The target was a RelE/StbE-family addiction module toxin from Cruoricaptor ignavus: MAEIEIFWSEIAINQRKDIVKYWNKRNGNSNYSNRLNRLINKKLNTVKLHPKIGTLIENFDARMLHIENFGLVYQLKTNQVRILAFWDQRQDPEKLLEC

The starting binder was an antibody Fv with heavy and light variable domains: VH: QVQLQQSDAELVKPGASVKISCKASGYNFSSHTIHWAKQKPEQGLEWIGYIFSLLELLKYNEKFKGKATLTADKSSSTAYMQLNSLTSEDSAVYFCKRGLYDHWGQGTTLTVSS VL: DIQMTQSPASLSVSVGETVTITCRASENIKNKLAWYQQKQGKSPQLLVYAASKLADGVPSRFSGSGSGTQYSLKINSLQSEDFGSYYCQHYRITPFTFGGGTRLEIK

Predicted structure:
């Protein structure tokens, strides 16, 4: 079985960084952001084993997973999982689907 | 304020190509799709396709594959549609639109005349 | 491809009347439907999205309803500025097809 690589888009990287910065500042420590980063890594390991586990976003040929209150949007390519977006869905759970 | 400003009307000869622009302002250009639609005089609207710069996605209505080519330039916040091998059947008003339903450009009239 | 059948194609009515325009989809579009108004020589303008949600600034005399394959746009107490063309469009699965349109004319 070919090894699946994880690639983070520049936008998804920045979204993740902004979320980490927000919670570190709000909490005055990194406890939540460290837990969130562990949850992200665990979920990505699951995606490597089961690439089609995310909910299909029909109009964008992409898939979405939930990690806490965040959506992780990814696209499958040959031997690659491309992380396209990572953002808070609580206020608008279908926001990306309506772009 | 979200705005989509399309390029001016075009009068071209059969067989030529044309490139219509759609300049976006008032939002983060890459965060939404840009869709294109065709409207012939006294006829309905046809969806051509979309480009989504954030996700690097591109979709075409099968009817327009080979006729239309969609591109975008993030640095200028501008989407483009090129139409090739023009015939009189391509004479129409062409619209760009932000997102699945959100904001429309003012339209660009294309006239293909011998 | 999902076909959208819009009716009526044209309608002649008087100010103050109530109008209903319908769109039927060839398969379930899961409320992913928009309604647009187009004045002659202008671009379309959003009236309703998600089948029933009114766009900002649209008068409350407009309403959308429906689910599955059957959808309607209703205009209560028609005003003179409401004359023009109306289109539905689904946005579930590409291609995002439009209905054939309804021309609303003053009687």
């Amino acid at each position: 079985m070919a090894e699946i690589e994880i690639f983070w888009s520049e936008i998804a990287i920045n979204q993740r960084k902004d979320i980490v910065k927000y919670w570190n500042k709000r909490n005055g420590n990194s406890n939540y952001s460290n837990r969130l980063n562990r949850l992200i890594n665990k979920k990505l390991n699951t995606v490597k084993l089961h690439p089609k586990i995310g909910t299909l976003i029909e109009n964008f040929d992409a898939r979405m997973l939930h990690i806490e209150n965040f959506g992780l949007v990814y696209q499958l390519k040959t031997n690659q999982v491309r992380i396209l977006a990572f953002w808070d869905q609580r206020q608008d759970p279908e926001k990306l689907l309506e772009c | 304020q979200v705005q989509l400003q399309q390029s001016d009307a075009e009068l071209v000869k059969p067989g030529a190509s044309v490139k219509i622009s759609c300049k976006a302002s008032g939002y983060n250009f890459s965060s939404h799709t840009i869709h294109w639609a065709k409207q012939k005089p006294e006829q309905g609207l046809e969806w051509i396709g979309y480009i989504f710069s954030l996700l690097e996605l591109l979709k075409y209505n099968e009817k327009f594959k080979g006729k239309a080519t969609l591109t975008a330039d993030k640095s200028s916040s501008t989407a483009y549609m090129q139409l090739n091998s023009l015939t009189s059947e391509d004479s129409a008003v062409y619209f760009c639109k932000r997102g699945l339903y959100d904001h429309w450009g003012q339209g660009t009239t294309l006239t293909v005349s011998s | 491809d999902i076909q959208m059948t819009q009716s009526p194609a044209s309608l002649s009515v008087s100010v103050g009347e109530t109008v209903t325009i319908t769109c039927r989809a060839s398969e379930n579009i899961k409320n992913k439907l928009a309604w647009y108004q187009q004045k002659q020589g202008k671009s379309p303008q959003l009236l309703v999205y998600a089948a029933s949600k009114l766009a900002d600034g649209v008068p409350s005399r407009f309403s959308g309803s429906g689910s599955g394959t059957q959808y309607s746009l209703k205009i209560n107490s028609l005003q003179s500025e409401d004359f023009g063309s109306y289109y539905c469009q689904h946005y579930r699965i590409t291609p995002f097809t439009f209905g054939g349109g309804t021309r609303l004319e003053i009687k």

The site combined a target loop bearing Glu58, Asn59 and Phe60, a strand surface around Leu84, the helix residue Ile11 and the acidic C-terminal tail. The light chain met Glu58 and Asn59, while the heavy chain surrounded Phe60 and reached the rest. Antibody residues are numbered sequentially along each chain. All structures and changes in binding described here were computed from a model, and none was measured.

Round 1 paired heavy Tyr50Thr with light Thr94Ser. The tyrosine had rested on target Phe60 and hydrogen-bonded to the backbone of Asn59, which light Thr94 only grazed. The pair was predicted to diminish binding, so the starting design remained the current lead. No reliable pose emerged. Losing an aromatic neighbour of Phe60 seemed the likelier cause, although the substitutions were not tested separately.

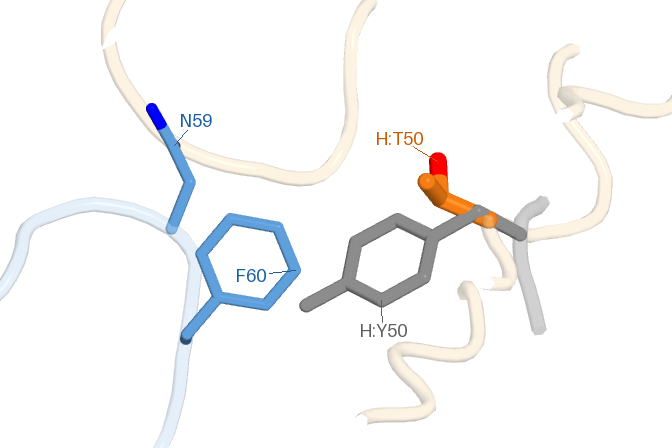
Heavy Tyr50Thr beside target Asn59 and Phe60, with the old side chain gray, the new one orange and target residues blue. Only one of the repeated predictions is pictured each time, with dashes for its possible hydrogen bonds; only those that persist from model to model count as bonds in the text.

Round 2 introduced heavy Asn28Thr, at a position without steady target contact, and light Lys32Tyr, where the lysine had brushed target Glu94. They were predicted to boost binding greatly, and both were carried forward. The tyrosine lay against target Leu97, suggesting that a ring suited this spot better than a flexible charge, while heavy Thr28 still made no lasting contact. Elsewhere, heavy His32 gained a hydrogen bond to the target Glu98 backbone, heavy Leu100 met Phe60 as heavy Leu57 left it, and heavy Tyr50 lost its bond to Asn59.

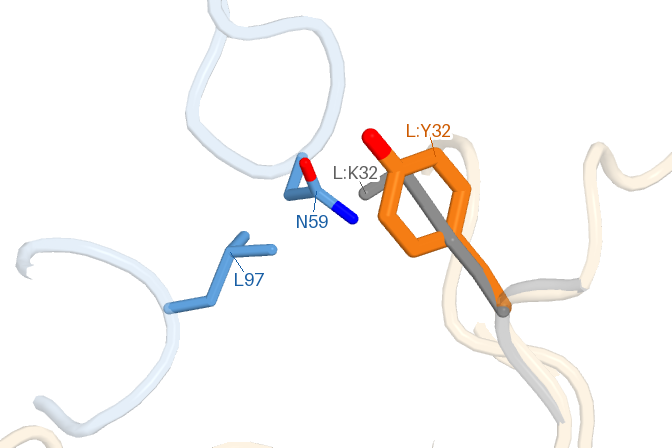
Light Lys32Tyr near target Asn59 and Leu97, with the old binder laid onto the new pose.

Round 3 tried heavy Leu54Trp and light Arg92Leu. The leucine had lightly touched target Ile11, Gln15 and Leu84, and the arginine had formed a salt bridge with Glu58 and a backbone hydrogen bond with Asn59. Predicted binding diminished sharply against the current lead. The tryptophan settled on Ile11, and light Leu92 kept the backbone bond and leaned on Glu58. Leaving that acid beside a hydrocarbon probably cost more than any added packing returned.

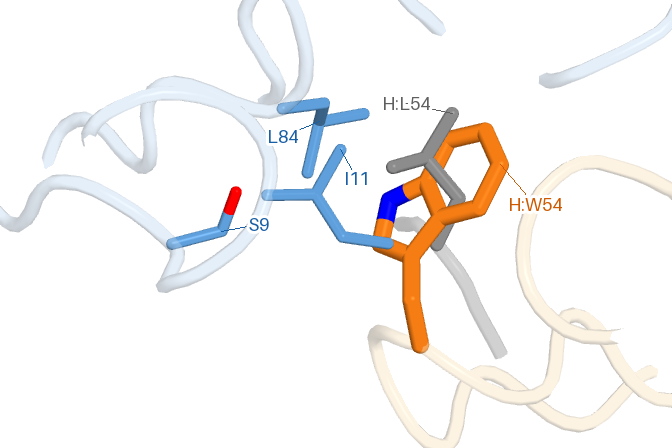
Heavy Leu54Trp near target Ser9, Ile11 and Leu84, with the old binder laid onto the new pose.

Round 4 made heavy Phe52His and Leu100Ser. The phenylalanine had contacted target Phe60, Leu96 and Cys99, and the leucine Asn59, Phe60 and Leu97. This combination was predicted to diminish binding greatly, and it could not be placed with confidence. Both substitutions made the surroundings of Phe60 more polar, which plausibly left its ring poorly buried.

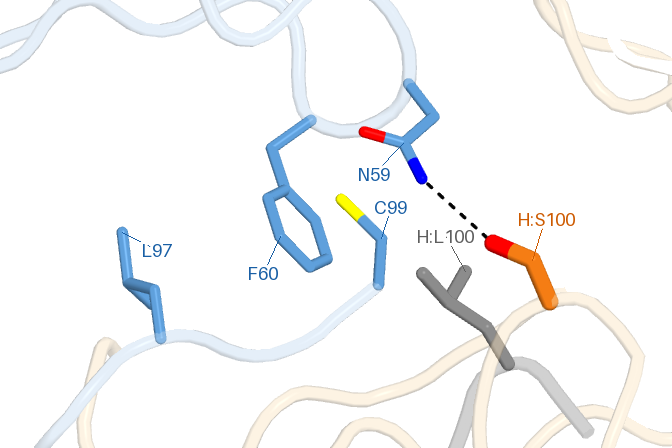
Heavy Leu100Ser with target Asn59, Phe60, Leu97 and Cys99.

Round 5 combined heavy Glu56Gly with light Tyr32Phe. The glutamate had skimmed target Ser9 and Glu10, while the tyrosine had rested on Leu97. The substitutions were predicted to boost binding and joined the current lead. The pose shifted, putting light Phe32 against target Cys99 and heavy Gly56 just within reach of Ile11, while heavy His32 and Thr33 lost contacts with the end of the tail. Removing an acid near Glu10 may have eased repulsion, but the contacts did not clearly explain the gain.

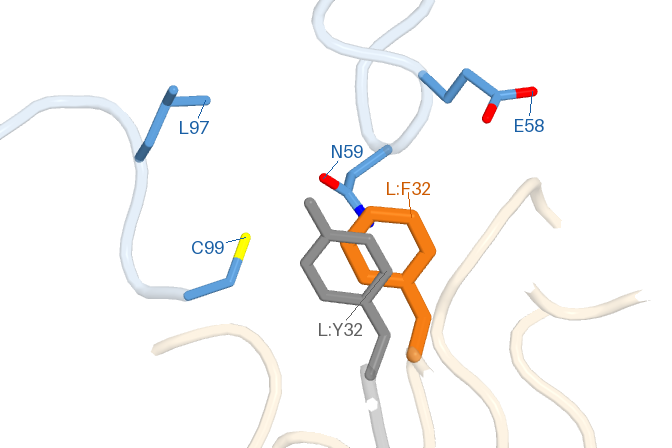
Light Tyr32Phe with target Glu58, Asn59, Leu97 and Cys99.

Round 6 tested heavy Tyr101Lys and light Lys30Arg. The tyrosine had no consistent target partner, and the lysine had formed a salt bridge with target Glu58. The pair was predicted to diminish binding. Arginine preserved the bridge, but heavy Lys101 scarcely reached target Glu98. Heavy Thr33 gained contacts with Cys99 while heavy Leu100 came away from Asn59 and Phe60, so the design may have traded central packing for a less useful hold on the tail.

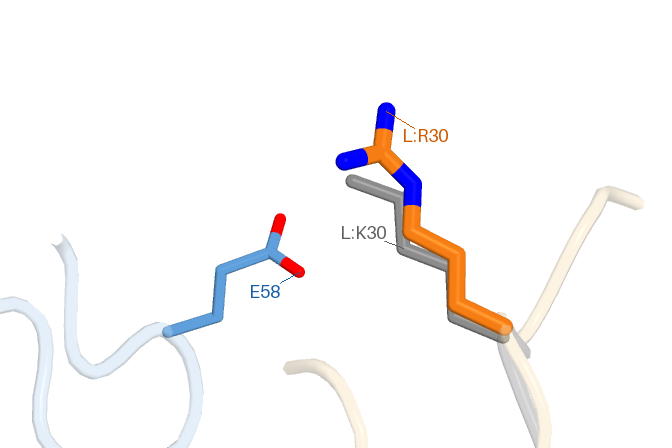
Light Lys30Arg beside target Glu58.

Round 7 brought together heavy Phe52Val and light Arg92Leu. The phenylalanine had lain against target Phe60, and the arginine had engaged both the Glu58 side chain and the Asn59 backbone. Binding was predicted to diminish steeply, and no dependable pose was found. Valine has less reach than phenylalanine and leucine cannot form a salt bridge, so either substitution could have been responsible.

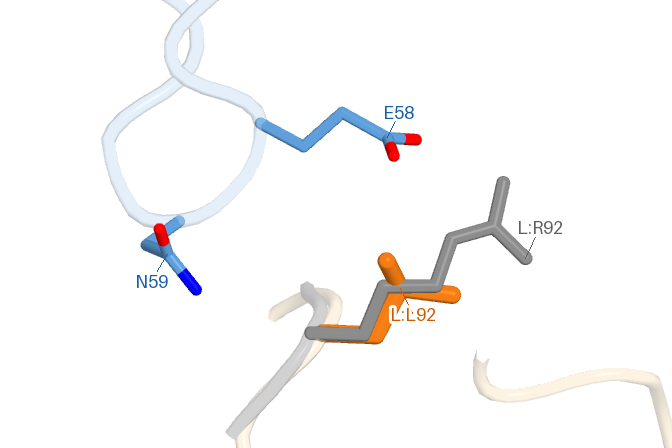
Light Arg92Leu near target Glu58 and Asn59, with the variant laid onto the earlier pose.

Round 8 made light Tyr91Glu and Thr94Asp. The tyrosine's backbone had hydrogen-bonded to target Asn59, which the threonine touched only faintly. These substitutions were predicted to diminish binding greatly. The pose was uncertain, but two new carboxylates near the loop carrying target Glu58 would be expected to repel it.

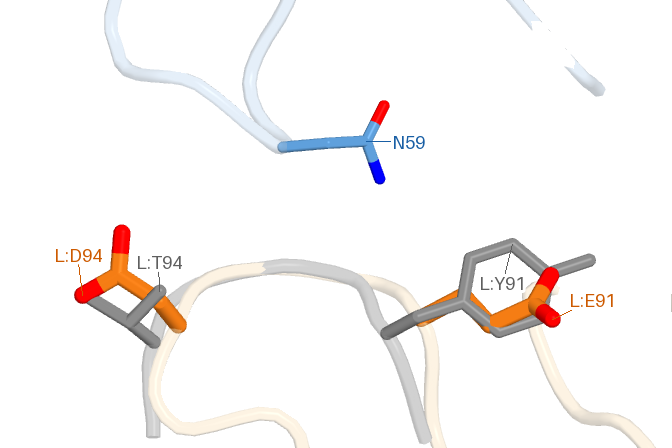
Light Tyr91Glu and Thr94Asp near target Asn59, overlaid on the earlier pose.

Round 9 coupled heavy Gly56Ile, at the fringe of target Ile11, with light Arg92Lys, where arginine had held Glu58 and Asn59. Modelled binding diminished by a wide margin, with no trustworthy pose. Keeping the positive charge was therefore insufficient in this pair. Lysine may have failed to reproduce arginine's broad hydrogen-bonding group, or the branched isoleucine may have strained the heavy-chain loop.

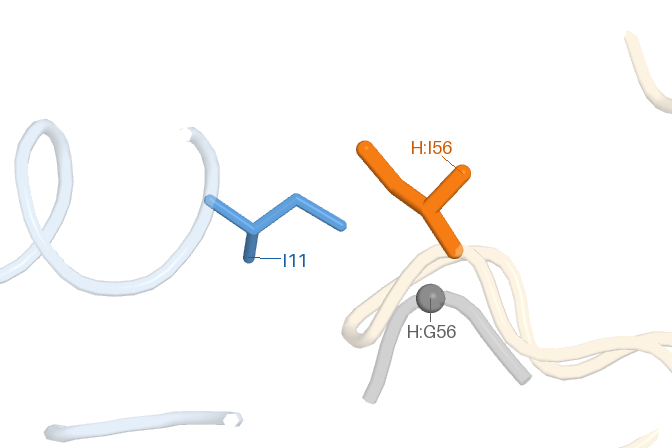
Heavy Gly56Ile near target Ile11, overlaid on the earlier pose.

Round 10 tried heavy Leu100Asn with light Arg92Tyr. The leucine had covered target Asn59 and Phe60, and the arginine had paired with Glu58 and the Asn59 backbone. The variant was predicted to diminish binding severely and had no well-defined placement. It probably gave up both nonpolar cover and charge pairing on the same short target loop.

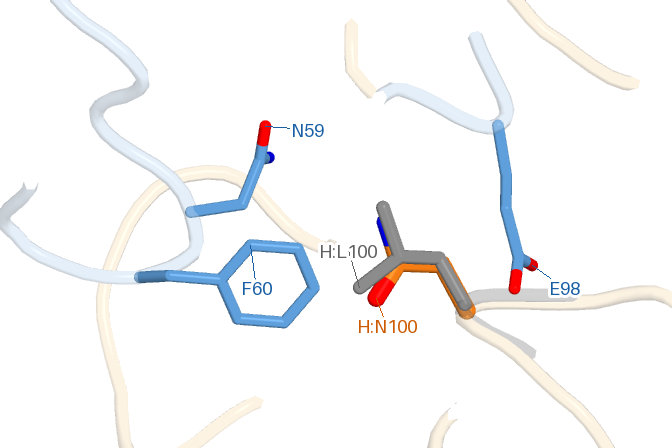
Heavy Leu100Asn near target Asn59, Phe60 and Glu98, overlaid on the earlier pose.

Round 11 introduced heavy Leu55Gly and Gly99Asp. The leucine had sat on target Val73 and Leu84, whereas the glycine had no regular contact. Together they were predicted to diminish binding greatly. Without a credible pose the cause remained open: glycine would leave the hydrophobic strand surface uncovered, and aspartate would add bulk and negative charge to a loop facing an acidic site.

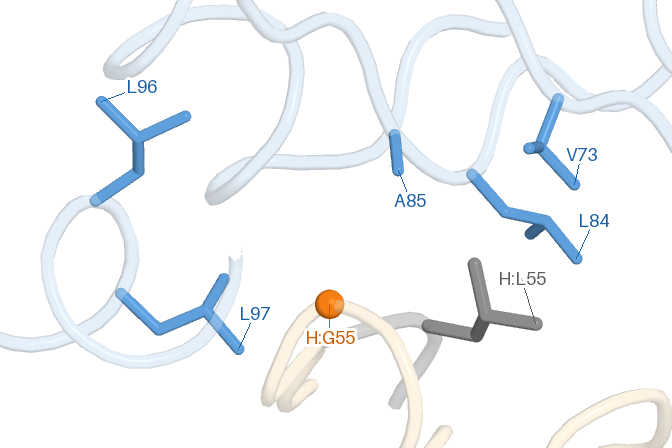
Heavy Leu55Gly with target Val73, Leu84, Ala85, Leu96 and Leu97.

Round 12 made heavy Ser31Leu and Thr33Ser. The serine had hydrogen-bonded to target Glu94, and the threonine had touched Phe60. The pair was predicted to boost binding, and both entered the current lead. Leu31 lay against target Asp92, and Ser33 retained the Phe60 contact. Heavy Leu54 also gained contact with target Ala85, and heavy Leu55 with Phe60. The smaller residue at position 33 may have let these leucines settle closer, though neither substitution could be credited alone.

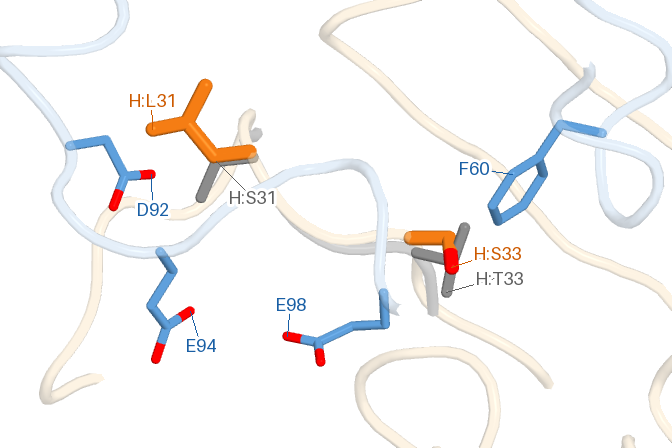
Heavy Ser31Leu and Thr33Ser with target Phe60, Asp92, Glu94 and Glu98.

Round 13 tested heavy Leu31Trp and Tyr50Asn, replacing residues that had rested on target Asp92 and Phe60, respectively. Predicted binding diminished sharply, and the complex could not be modelled reliably. As in round 1, a small polar residue had replaced the ring at heavy position 50, hinting that the ring mattered. Tryptophan might also have been too large for position 31.

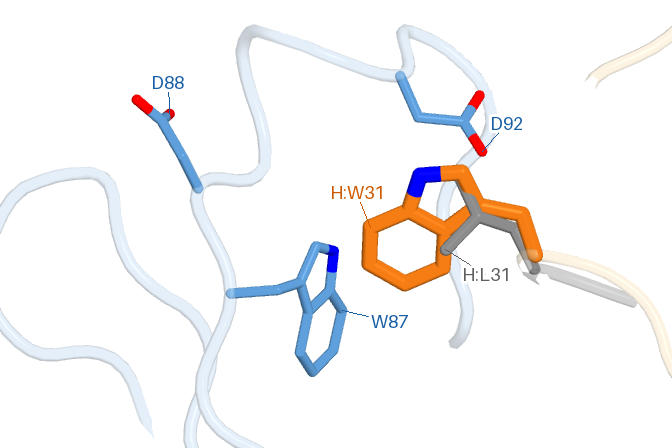
Heavy Leu31Trp near target Trp87, Asp88 and Asp92, overlaid on the earlier pose.

Round 14 paired heavy Leu57Ile with light Tyr91Asn. The leucine had pressed on target Leu84, and the tyrosine's backbone had bonded to Asn59. The substitutions were predicted to diminish binding greatly. That bond survived, but the pose shifted and Ile57 only brushed target Phe60, Gln75 and Leu84. Heavy Ser33 and Leu55 lost their packing on Phe60, as did heavy His32 on Glu94. Altered branching or the missing tyrosine ring may have disturbed the wider fit.

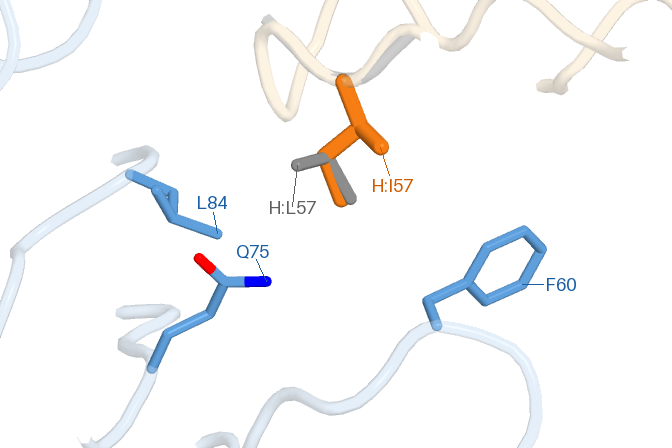
Heavy Leu57Ile with target Phe60, Gln75 and Leu84.

Round 15 combined the reversion heavy Leu31Ser with heavy Leu100Ser. The first leucine had contacted target Asp92, and the second Asn59 and Phe60. Computed binding diminished steeply. Ser31 merely grazed target Cys99, while Ser100 hydrogen-bonded to Asn59 but no longer covered Phe60. Light Tyr91 lost its bond to Asn59, and light Ile93 and heavy His32 lost packing contacts. The new hydrogen bond apparently could not make up for these losses.

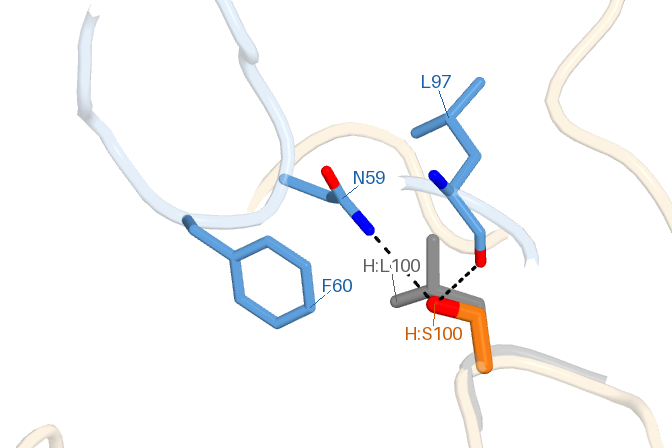
Heavy Leu100Ser with target Asn59, Phe60 and Leu97.

Round 16 made heavy Leu54Tyr and Leu55Val. Leu54 had lain on target Ala85 and Trp87, and Leu55 had spanned Phe60, Val73 and Leu84. The pair was predicted to diminish binding. Tyrosine kept both partners, but valine made only glancing contacts, and heavy His32 lost its packing on target Glu94. Valine's shorter reach was the more likely problem.

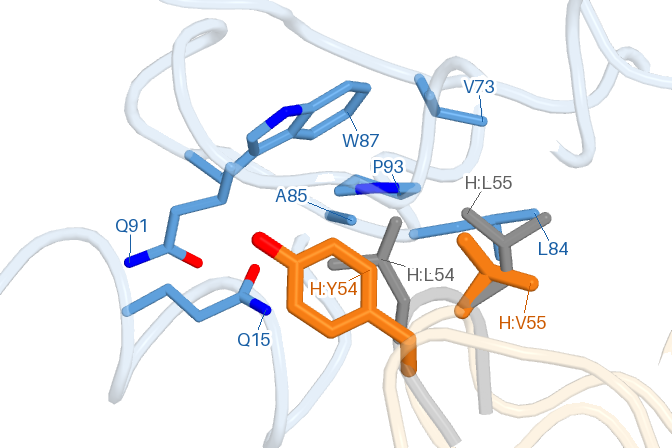
Heavy Leu54Tyr and Leu55Val with target residues including Val73, Leu84, Ala85 and Trp87.

Round 17 tried heavy Ser33Tyr and Tyr101Leu. The serine had sat against target Phe60, and the tyrosine had just reached Glu98. They were predicted to diminish binding greatly, and no convincing pose resulted. A large ring at position 33 could have crowded the already enclosed Phe60, although a contribution from position 101 could not be excluded.

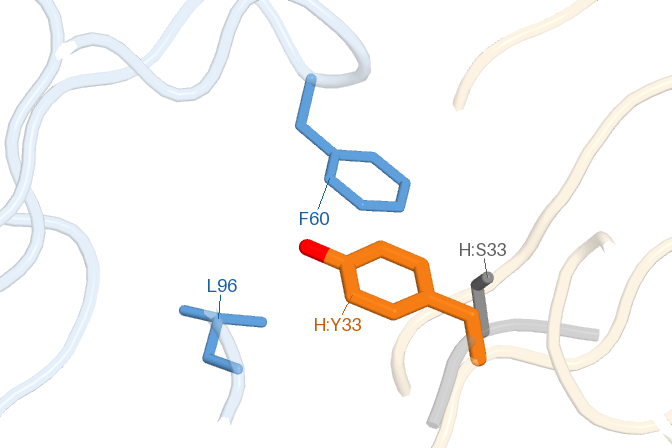
Heavy Ser33Tyr near target Phe60 and Leu96, overlaid on the earlier pose.

Round 18 introduced light Phe32Lys and Tyr91Thr. Both old residues had engaged target Asn59, the phenylalanine by packing and the tyrosine through its backbone. Binding was predicted to diminish, and the current lead stood. Threonine kept the backbone bond, while lysine only skimmed Asn59 and Cys99. This agreed with the preference for a ring at light position 32 suggested by round 2, though losing Tyr91 may also have counted.

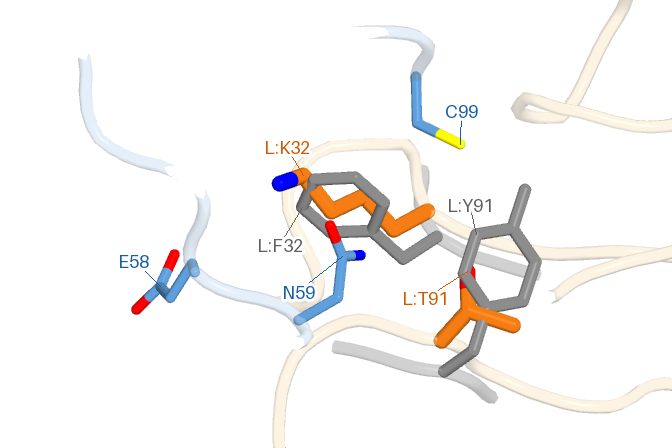
Light Phe32Lys and Tyr91Thr with target Glu58, Asn59 and Cys99.

The best design overall came from round 12 and carried heavy Asn28Thr, Ser31Leu, Thr33Ser and Glu56Gly, plus light Lys32Phe. Its interface was modelled with confidence, and together these substitutions were predicted to boost binding greatly over the start.

Its sequence was: VH: QVQLQQSDAELVKPGASVKISCKASGYTFSLHSIHWAKQKPEQGLEWIGYIFSLLGLLKYNEKFKGKATLTADKSSSTAYMQLNSLTSEDSAVYFCKRGLYDHWGQGTTLTVSS VL: DIQMTQSPASLSVSVGETVTITCRASENIKNFLAWYQQKQGKSPQLLVYAASKLADGVPSRFSGSGSGTQYSLKINSLQSEDFGSYYCQHYRITPFTFGGGTRLEIK

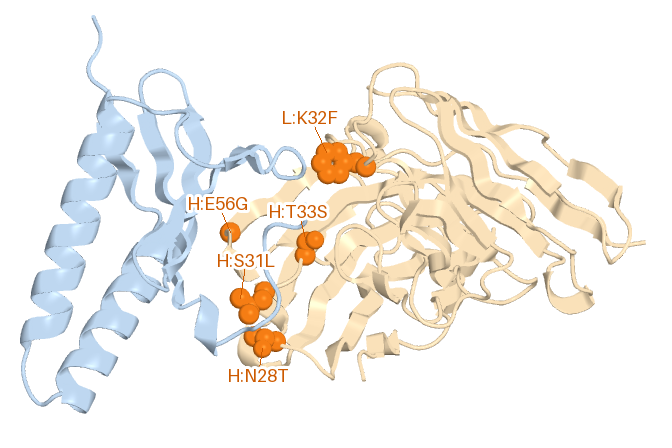
The whole final complex, with the target pale blue, the binder pale orange and side chains that differ from the start as orange spheres.

The predictions favored a binder that enclosed target Phe60 with aromatic rings at heavy 50 and 52, leucines at heavy 55 and 100, and a small residue at heavy 33. Leucines at heavy 54, 55 and 57 extended that cover across target Val73, Leu84, Ala85 and Trp87. The target's acids were best met with positive partners: light Lys30 and Arg92 at Glu58, and heavy Arg98, supported by a hydrogen bond from heavy His32, at Glu94. Target Asn59 was held by the backbones of light 91 and 92 and the rings of light Phe32 and Phe96. At the edges, the favored design had leucine at heavy 31 and glycine at heavy 56.

The predictions disfavored shortening the large side chains around Phe60 or making them polar, placing a bulky ring at heavy 33, adding acids near the Glu58 loop, and replacing light Tyr91 or Arg92, even when lysine preserved the latter's charge. Because every round changed two residues, these preferences were firmest where several pairings agreed, as at heavy Leu100 and light Arg92.